A ranked series of nanobody mutants against a clostridial YopX protein

The starting design is a nanobody that finds no settled position on its target, a YopX protein domain-containing protein from Clostridium. All structures and effects here are computed rather than measured, with each effect drawn from a comparison of predicted interfaces.

Target sequence: MSRQIKFRAWHKNSNHMCQNVKTDLLERDYLIFMQYTELSDINGDNIYEGDIVYQTSKILSSEDINFTGEVKFYDGSWWIDNGINAIYLFNKYCENRIVGNRFEGLRY

Starting design: QLQLVESGGGLVQAGGSMRLSCAASRNIDPYFMGWHRQAPGKQRELVAKIFGSYTDYADSVKGRFTISRDNTKNTVYLQMNSLKVEDTAVYYCAAASPSSSILYWGQGTQVTVSS

Computed backbone of the complex, before any changes:
């Protein structure tokens, strides 16, 4: 089994998202690290900790079930967490779409 | 085809409040919804946007304006408080799908803030 261990980091002083940051910078206090979840969204974009994700059912209409939240790791799993409720990031019956991240805001 | 209709604009005194509405012809759940404005002689600028419970604001309106949505009415609101003369503009409702490059605009509603 092959793990893809990689990170992105928010540079607090420049307000810039740094991609593919090496782990030798983990203790720099001007960087906030976000782990790759090993999952991609419907567009093939890698989902990272701190992404804002919109999850919908593949088999239901767009009006029935949807959930938007921040990607977080706790209790041994990745979650989409909106501060009130949370659902698992991985669900084979659902699709995920990145709509922003906690530092840069909404994409569109 | 998504259609957007703004209402609620008009004349208001500085320091006053006004609420804009944007009614959509279809379910707005899958769309980024937003408000933009264009002052005379200026480029159109983003004011606020919302997806689900997530909101973003232009720095010039933070703390004064609030975007919200009521999905049961397919409607987005912009509550504008502590209005300034520089908020005078035509305000446009906009919708964008995360899955497409299509951006839908309303006709615009004039907001005039008098001193």
């Amino acid at each position: 089994m092959s793990r893809q261990i990689k990170f992105r980091a928010w540079h607090k002083n420049s307000n810039h998202m740094c991609q593919n940051v090496k782990t030798d910078l983990l203790e720099r206090d001007y960087l906030i690290f976000m782990q790759y979840t090993e999952l991609s969204d419907i567009n093939g974009d890698n989902i990272y900790e701190g992404d804002i994700v919109y999850q919908t059912s593949k088999i239901l209409s767009s009006e029935d079930i949807n959930f938007t939240g921040e990607v977080k790791f706790y209790d041994g799993s990745w979650w989409i967490d909106n501060g009130i409720n949370a659902i698992y990031l991985f669900n084979k019956y659902c699709e995920n779409r990145i709509v922003g991240n906690r530092f840069e805001g909404l994409r569109y | 085809q998504l259609q957007l209709v703004e209402s609620g604009g008009g004349l208001v005194q500085a320091g006053g409040s006004m609420r804009l509405s944007c009614a959509a012809s279809r379910n707005i759940d899958p769309y980024f919804m937003g408000w933009h404005r264009q002052a005379p002689g200026k480029q159109r600028e983003l004011v606020a946007k919302i997806f689900g419970s997530y909101t973003d604001y232009a720095d010039s309106v933070k703390g004064r304006f609030t975007i919200s949505r009521d999905n049961t009415k397919n409607t987005v609101y912009l509550q504008m408080n502590s209005l300034k003369v520089e908020d005078t503009a035509v305000y446009y409702c906009a919708a964008a799908s995360p899955s497409s490059s299509i951006l839908y605009w309303g006709q615009g509603t004039q907001v005039t803030v008098s001193s």

Residues are numbered sequentially along each chain, not by an antibody scheme. Each mutant is made from, and compared with, the best design so far, called the parent sequence.

For Lys49Ile, in the binder's CDR2, predicted binding is essentially unchanged. Neither version docks reliably, so there are no contacts by which to compare the charged side chain with the hydrophobic one. Lys49 stays.

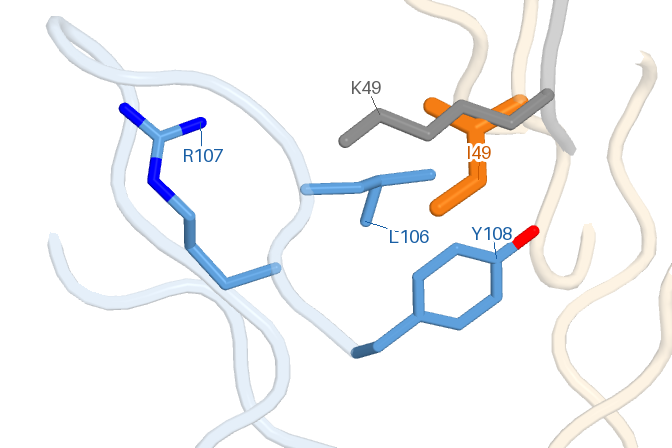
Lys49Ile with target Leu106, Arg107 and Tyr108, showing the old side chain in gray, the new one in orange and the target residues in blue. Here and below, any dashes link polar atoms that lie close in one sampled model; the text goes by what most predictions agree on, which may be fewer bonds.

In terms of predicted binding, Tyr54Phe in CDR2 is a large improvement. The binder now takes up a defined position, with Phe54 lying against target Ile52, Thr68, Gly69, Glu70 and Asn82, a surface formed mostly by strands. Only a hydroxyl has been removed, which suggests that this patch welcomes an aromatic ring but accommodates a polar tip poorly. The mutant becomes the parent sequence.

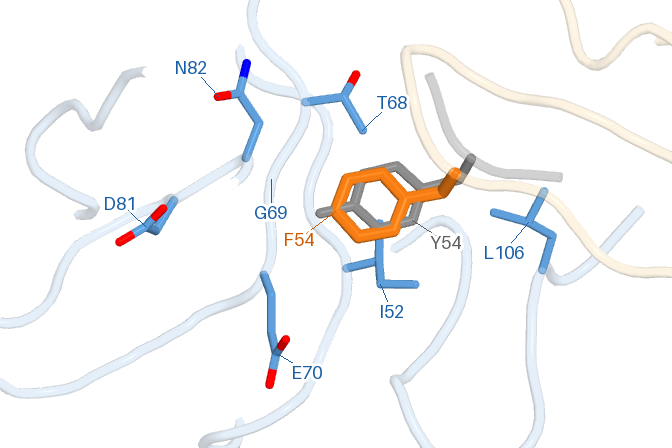
Tyr54Phe among target residues including Ile52, Thr68, Gly69, Glu70 and Asn82.

All told, the CDR3 mutant Pro98Thr is predicted to bind more strongly. Pro98 touches target Arg97 and Val99 and hydrogen-bonds through its backbone to the arginine. Thr98 keeps only the packing against Arg97, while binder Asp29 gains contact with target Asn66. The local contacts do not explain the gain, though removing proline may let the loop settle more comfortably. Thr98 is carried forward.

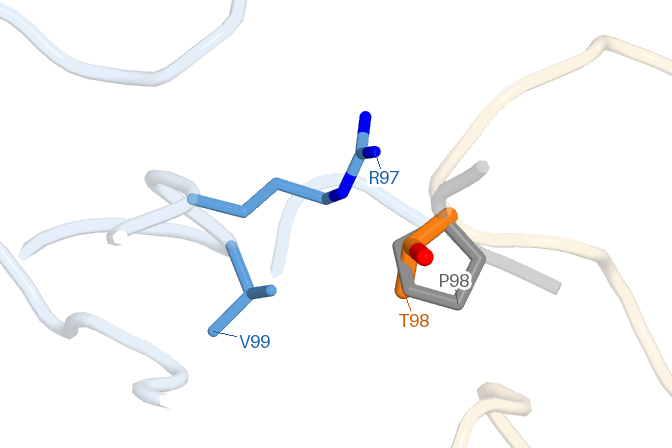
Pro98Thr beside target Arg97 and Val99.

The model suggests that Phe51Trp in CDR2 leaves affinity far lower than before. Phe51 nestles among target Tyr54, Thr68, Val99 and Leu106, whereas the tryptophan mutant cannot be placed with confidence. The double ring is probably too large for this mostly hydrophobic site, and Phe51 is retained.

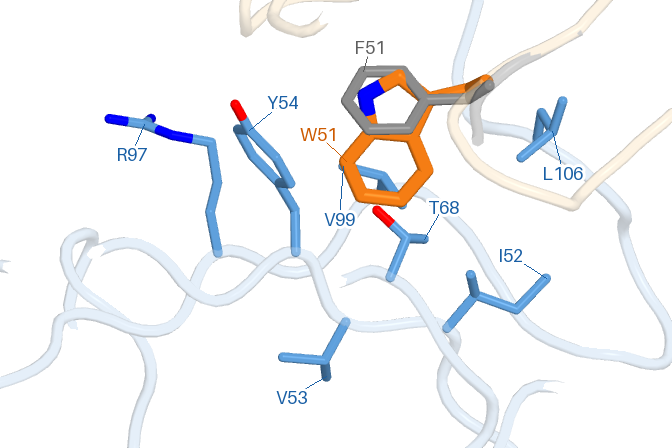
Phe51Trp, laid onto the parent sequence's pose, among target residues including Tyr54, Thr68, Val99 and Leu106.

With Ser53Gly in CDR2 and Ser97Pro and Ile102Thr in CDR3, the binder is predicted to outbind the parent sequence. Ser53 only grazes target Asn82, and Gly53 makes no lasting contact; nor do the two CDR3 positions, before or after. Elsewhere, the binder's framework His36 comes to rest against target Tyr108. An indirect effect on loop shape is plausible, but this mutant cannot single out one mutation. All three enter the parent sequence.

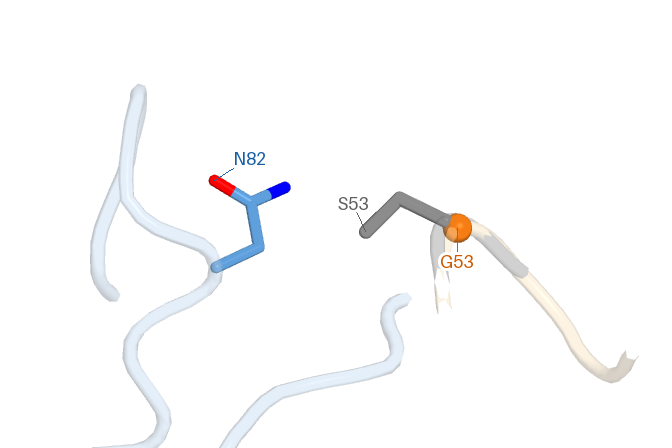
Ser53Gly beside target Asn82.

For Gly34Glu in CDR1, predicted binding is weakened. Gly34 hardly reaches target Tyr108, while Glu34 leans on it and forms a hydrogen bond. Binder Ala96 also meets that tyrosine, and binder Phe54 and Asp56 gain packing against target Leu106. However, framework His36 loses its hydrogen bond and packing with Tyr108, and framework Leu46 loses contact too. The glutamate seems to displace better partners for the tyrosine, and Gly34 stays.

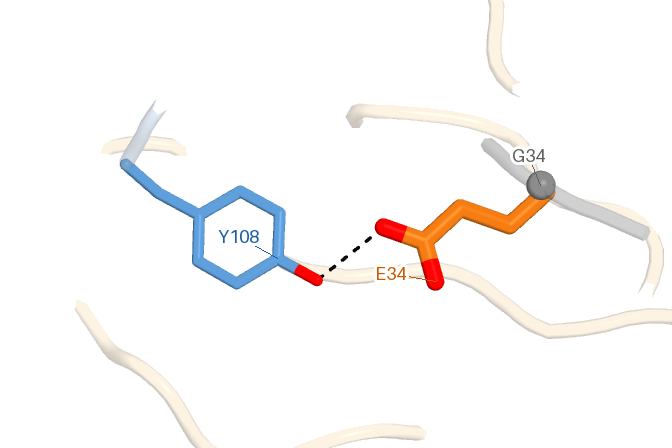
Gly34Glu beside target Tyr108.

In terms of predicted binding, the combination of Asp29Ser, Gly34Pro and Phe54Leu is a large step backward. In CDR1, Ser29 gives up the aspartate's hydrogen bond to target Asn66 and merely brushes target Tyr54, while Pro34 presses against target Tyr108, as binder Ala96 and Leu103 now do. Leu54 keeps target Ile52 but exchanges Thr68 and Gly69 for Leu106, and binder Thr98 loses its packing with target Arg97. Any of these changes could contribute, and none of the mutations is kept.

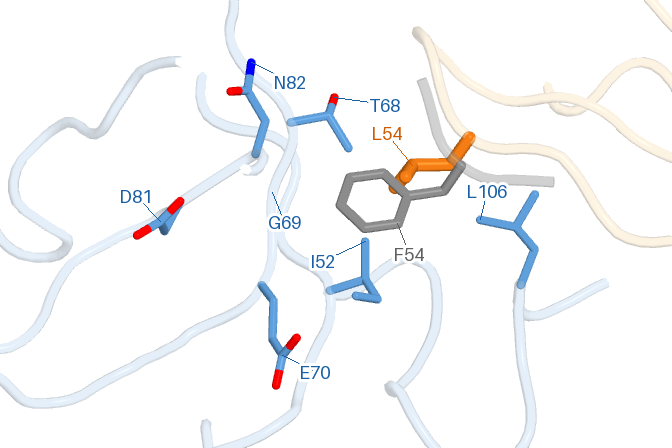
Phe54Leu among target residues including Ile52, Thr68, Gly69 and Leu106.

All told, the CDR3 mutant Ser99Asp is expected to bind much as the parent sequence does. Both side chains only skim target Arg97, although binder Leu103 gains contact with target Tyr108. An acid near an arginine might form a salt bridge, but none appears here. Ser99 remains.

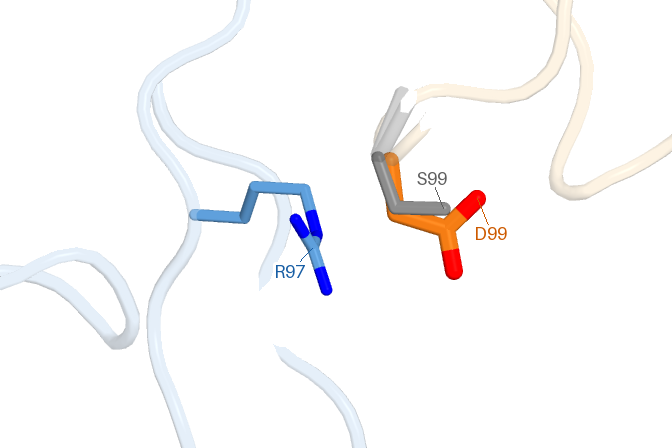
Ser99Asp beside target Arg97.

The model suggests that Phe54Trp lowers affinity for the target. Trp54 preserves the contacts with target Ile52, Thr68 and Gly69 and adds Asn82 and Leu106. Touching more residues need not mean fitting better, and the larger ring may sit awkwardly on a patch that suits phenylalanine. The mutation is set aside.

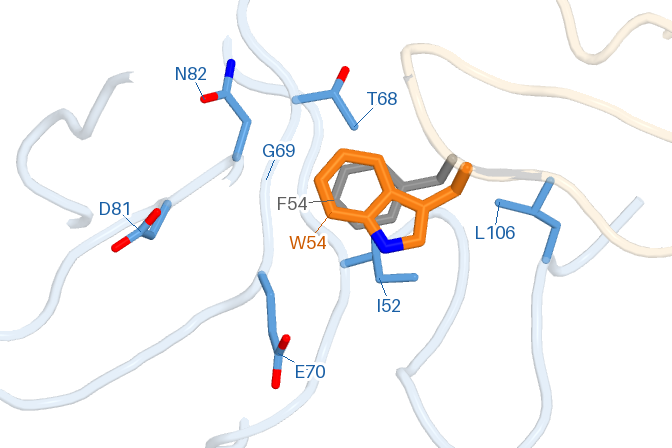
Phe54Trp among target residues including Ile52, Thr68, Gly69, Asn82 and Leu106.

With Phe54Ile in place, the modelled binder falls far short of the parent sequence. Like leucine earlier, isoleucine touches target Ile52 and Leu106 but leaves Thr68 and Gly69, and binder Asp56 also loses its packing against target Gly105. Glycine leaves a strand's backbone exposed, and a flat ring probably covers target Gly69 in a way that a branched side chain cannot. Phe54 stays.

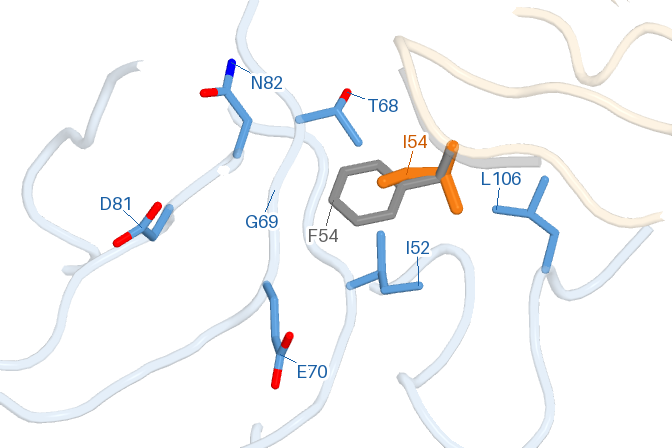
Phe54Ile among target residues including Ile52, Thr68, Gly69 and Leu106.

For Thr55Tyr in CDR2, predicted binding is about the same. Either residue makes only glancing contact with target Leu106, so the added ring apparently finds nothing to cover, even though the neighboring binder residues lie in the interface. Thr55 is retained.

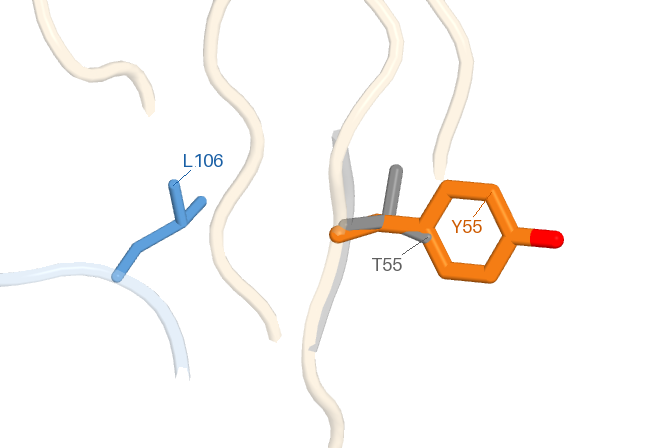
Thr55Tyr beside target Leu106.

In terms of computed binding, Phe32Val in CDR1 together with Ala94Trp and Thr98Tyr in CDR3 is a severe setback. In the parent sequence, Phe32 spans target Val99, Leu106, Arg107 and Tyr108, Ala94 lies at the edge of that tyrosine, and Thr98 by now hydrogen-bonds to target Arg97 as well as resting against it. The mutant has no dependable binding mode. Lost aromatic packing, crowding and a lost hydrogen bond are all possible causes that cannot be separated here, and all three mutations are dropped.

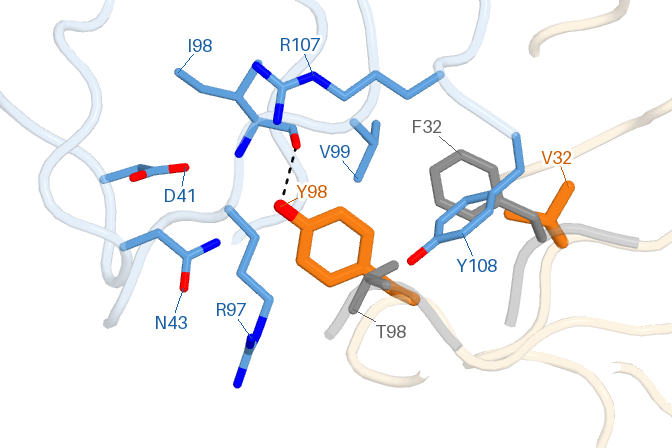
Thr98Tyr and Phe32Val with target residues including Arg97, Val99, Arg107 and Tyr108.

All told, the Lys49Arg mutant is predicted to bind more weakly. Lys49 lies along target Leu106 and Tyr108 and hydrogen-bonds to the Leu106 backbone. Arg49 keeps these contacts and adds a bond to the Tyr108 backbone, but binder Phe32 loses target Arg107 and binder His36 loses its packing with Tyr108. The bulkier guanidinium group may disturb the fit around this target loop, and Lys49 stays. The earlier indifference to isoleucine says little by comparison, since that binder has no settled interface to disturb.

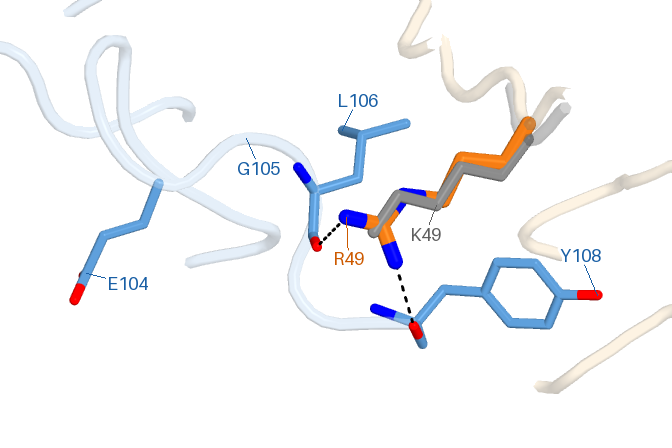
Lys49Arg with target Glu104, Gly105, Leu106 and Tyr108.

The model suggests that the CDR2 mutations Ile50Leu, Gly52Leu and Asp56Tyr together leave affinity far lower. Beforehand, binder Ile50 and Gly52 have only marginal contact with target Leu106 and Thr68, respectively, while Asp56 sits against target Gly105 and hydrogen-bonds to the Leu106 backbone. Afterward, no reliable complex emerges. Bulk in place of glycine or loss of the backbone bond could be responsible, but neither is isolated here. The parent sequence stands.

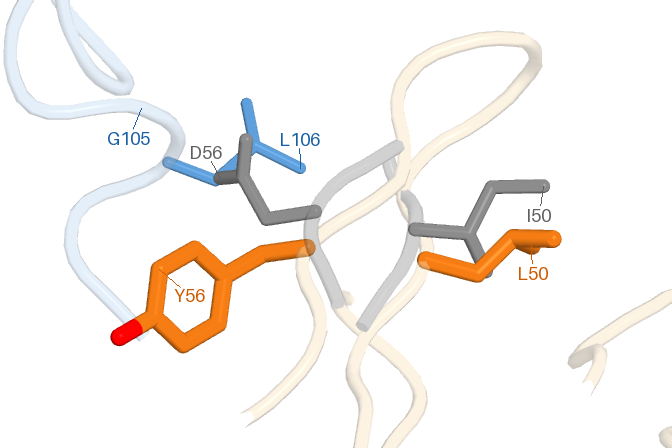
Asp56Tyr and Ile50Leu with target Gly105 and Leu106.

With Asp29Glu in place, the binder appears to match the parent sequence in predicted affinity. The hydrogen bond from Asp29 to target Asn66 gives way to simple contact between Glu29 and the same residue, which suggests that this bond is dispensable. Asp29 is kept.

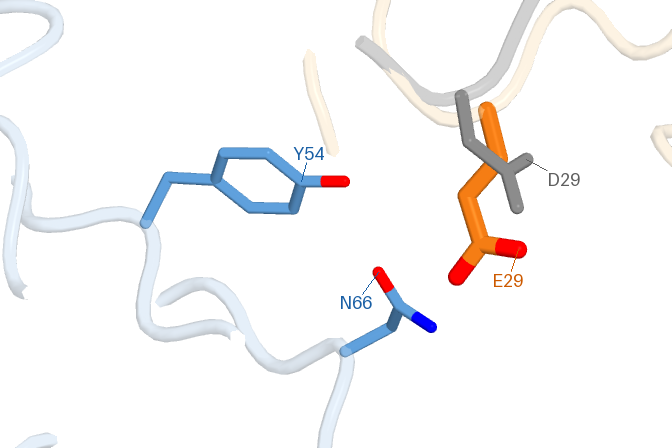
Asp29Glu beside target Tyr54 and Asn66.

For Phe51Tyr, predicted binding is greatly weakened. Whereas Phe51 fits among target Tyr54, Thr68, Val99 and Leu106, the mutant no longer docks convincingly. Taken with the tryptophan result, this implies a snug site with little room for extra bulk or a polar group. Phe51 again stays.

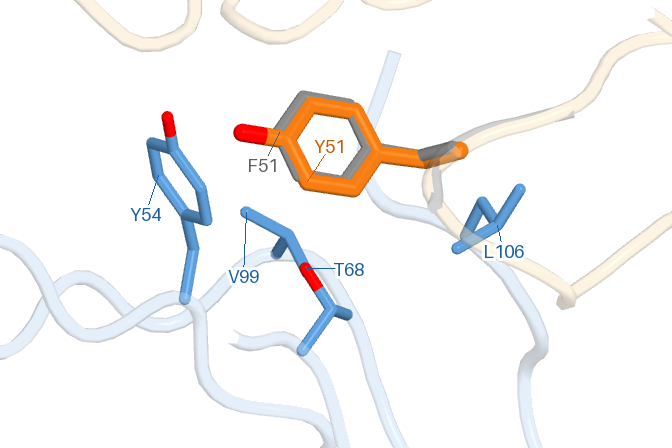
Phe51Tyr among target Tyr54, Thr68, Val99 and Leu106.

In terms of predicted binding, Asp56Leu is a major loss. Asp56 contacts target Gly105 and bonds to the Leu106 backbone, and with leucine the binder's placement becomes uncertain. Leucine is broadly similar in shape but has no side-chain hydrogen bonding, so the polar interaction probably matters. This also fits the triple mutant containing Asp56Tyr. Asp56 is retained.

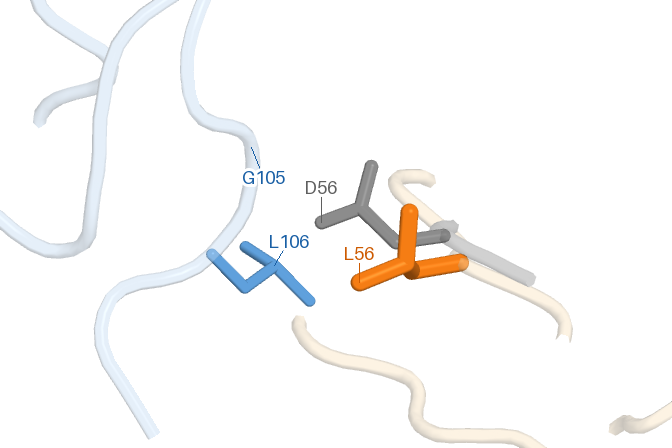
Asp56Leu beside target Gly105 and Leu106.

All told, the reversion Gly53Ser is predicted to make little difference to binding. Serine restores a faint contact with target Asn82 that glycine lacks. The earlier gain from Ser53Gly, Ser97Pro and Ile102Thr therefore probably owes more to one or both CDR3 mutations. Gly53 remains in the parent sequence.

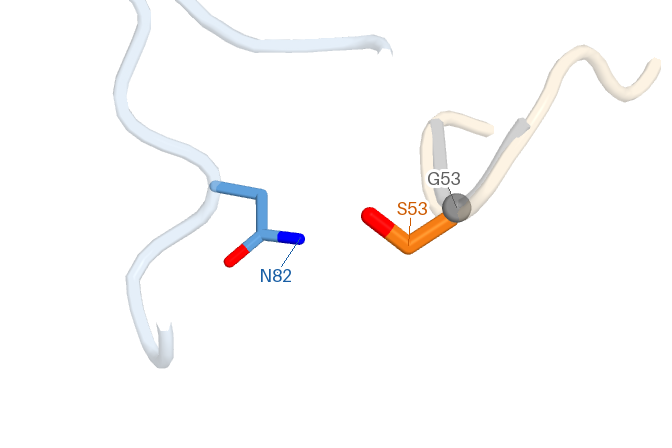
Gly53Ser beside target Asn82.

The model suggests that Ala94Leu leaves affinity lower than before. Leu94 packs against target Tyr108, which alanine scarcely reaches, and binder Ala96 joins it. Meanwhile, binder His36 loses its packing with that tyrosine and binder Phe32 loses target Arg107. As with Gly34Glu and Lys49Arg, added bulk seems to upset an existing fit, and Ala94 stays.

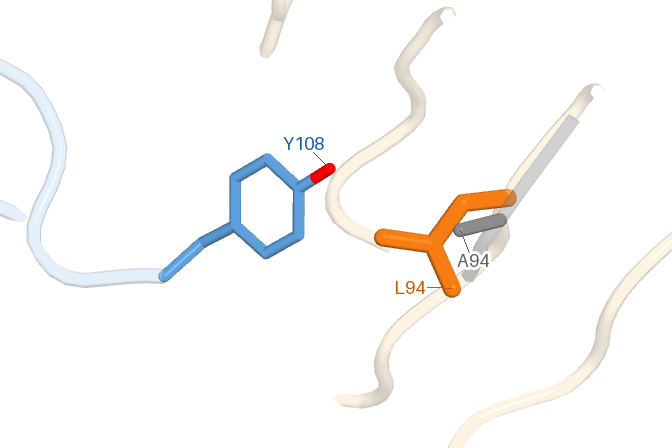
Ala94Leu beside target Tyr108.

The best design of the series carries Ser53Gly, Tyr54Phe, Ser97Pro, Pro98Thr and Ile102Thr. It ranks far above the starting design in predicted binding, and its interface is modelled with moderate confidence.

Final design: QLQLVESGGGLVQAGGSMRLSCAASRNIDPYFMGWHRQAPGKQRELVAKIFGGFTDYADSVKGRFTISRDNTKNTVYLQMNSLKVEDTAVYYCAAAPTSSSTLYWGQGTQVTVSS

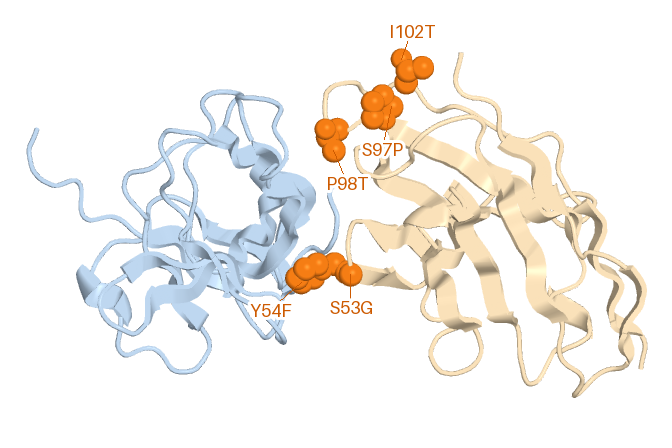
The whole final complex, with the target in pale blue, the binder in pale orange and the side chains that differ from the start as orange spheres.

Against this target, the predictions favor two phenylalanines in CDR2. Binder Phe51 sits among target Tyr54, Thr68, Val99 and Leu106, and binder Phe54 covers target Ile52, Thr68 and Gly69. An added hydroxyl or a larger ring is disfavored at both positions, as is a branched aliphatic side chain at position 54. The predictions also favor polar partners for the backbone of target Leu106, namely aspartate rather than a hydrophobic residue at binder position 56 and lysine rather than arginine at position 49. In CDR3, threonine is preferred to proline at position 98, opposite target Arg97, and binder Pro97 and Thr102 are worth keeping together although neither makes steady contact.

Target Tyr108 is surrounded by binder Phe32, Lys49 and the framework residues His36 and Leu46, and the predictions favor leaving it room with small residues at binder positions 34 and 94. Binder positions 29, 53, 55 and 99 tolerate the single mutations tried. What the predictions repeatedly discourage is enlarging a side chain within the existing fit, where new contacts tend to come at the expense of those already made.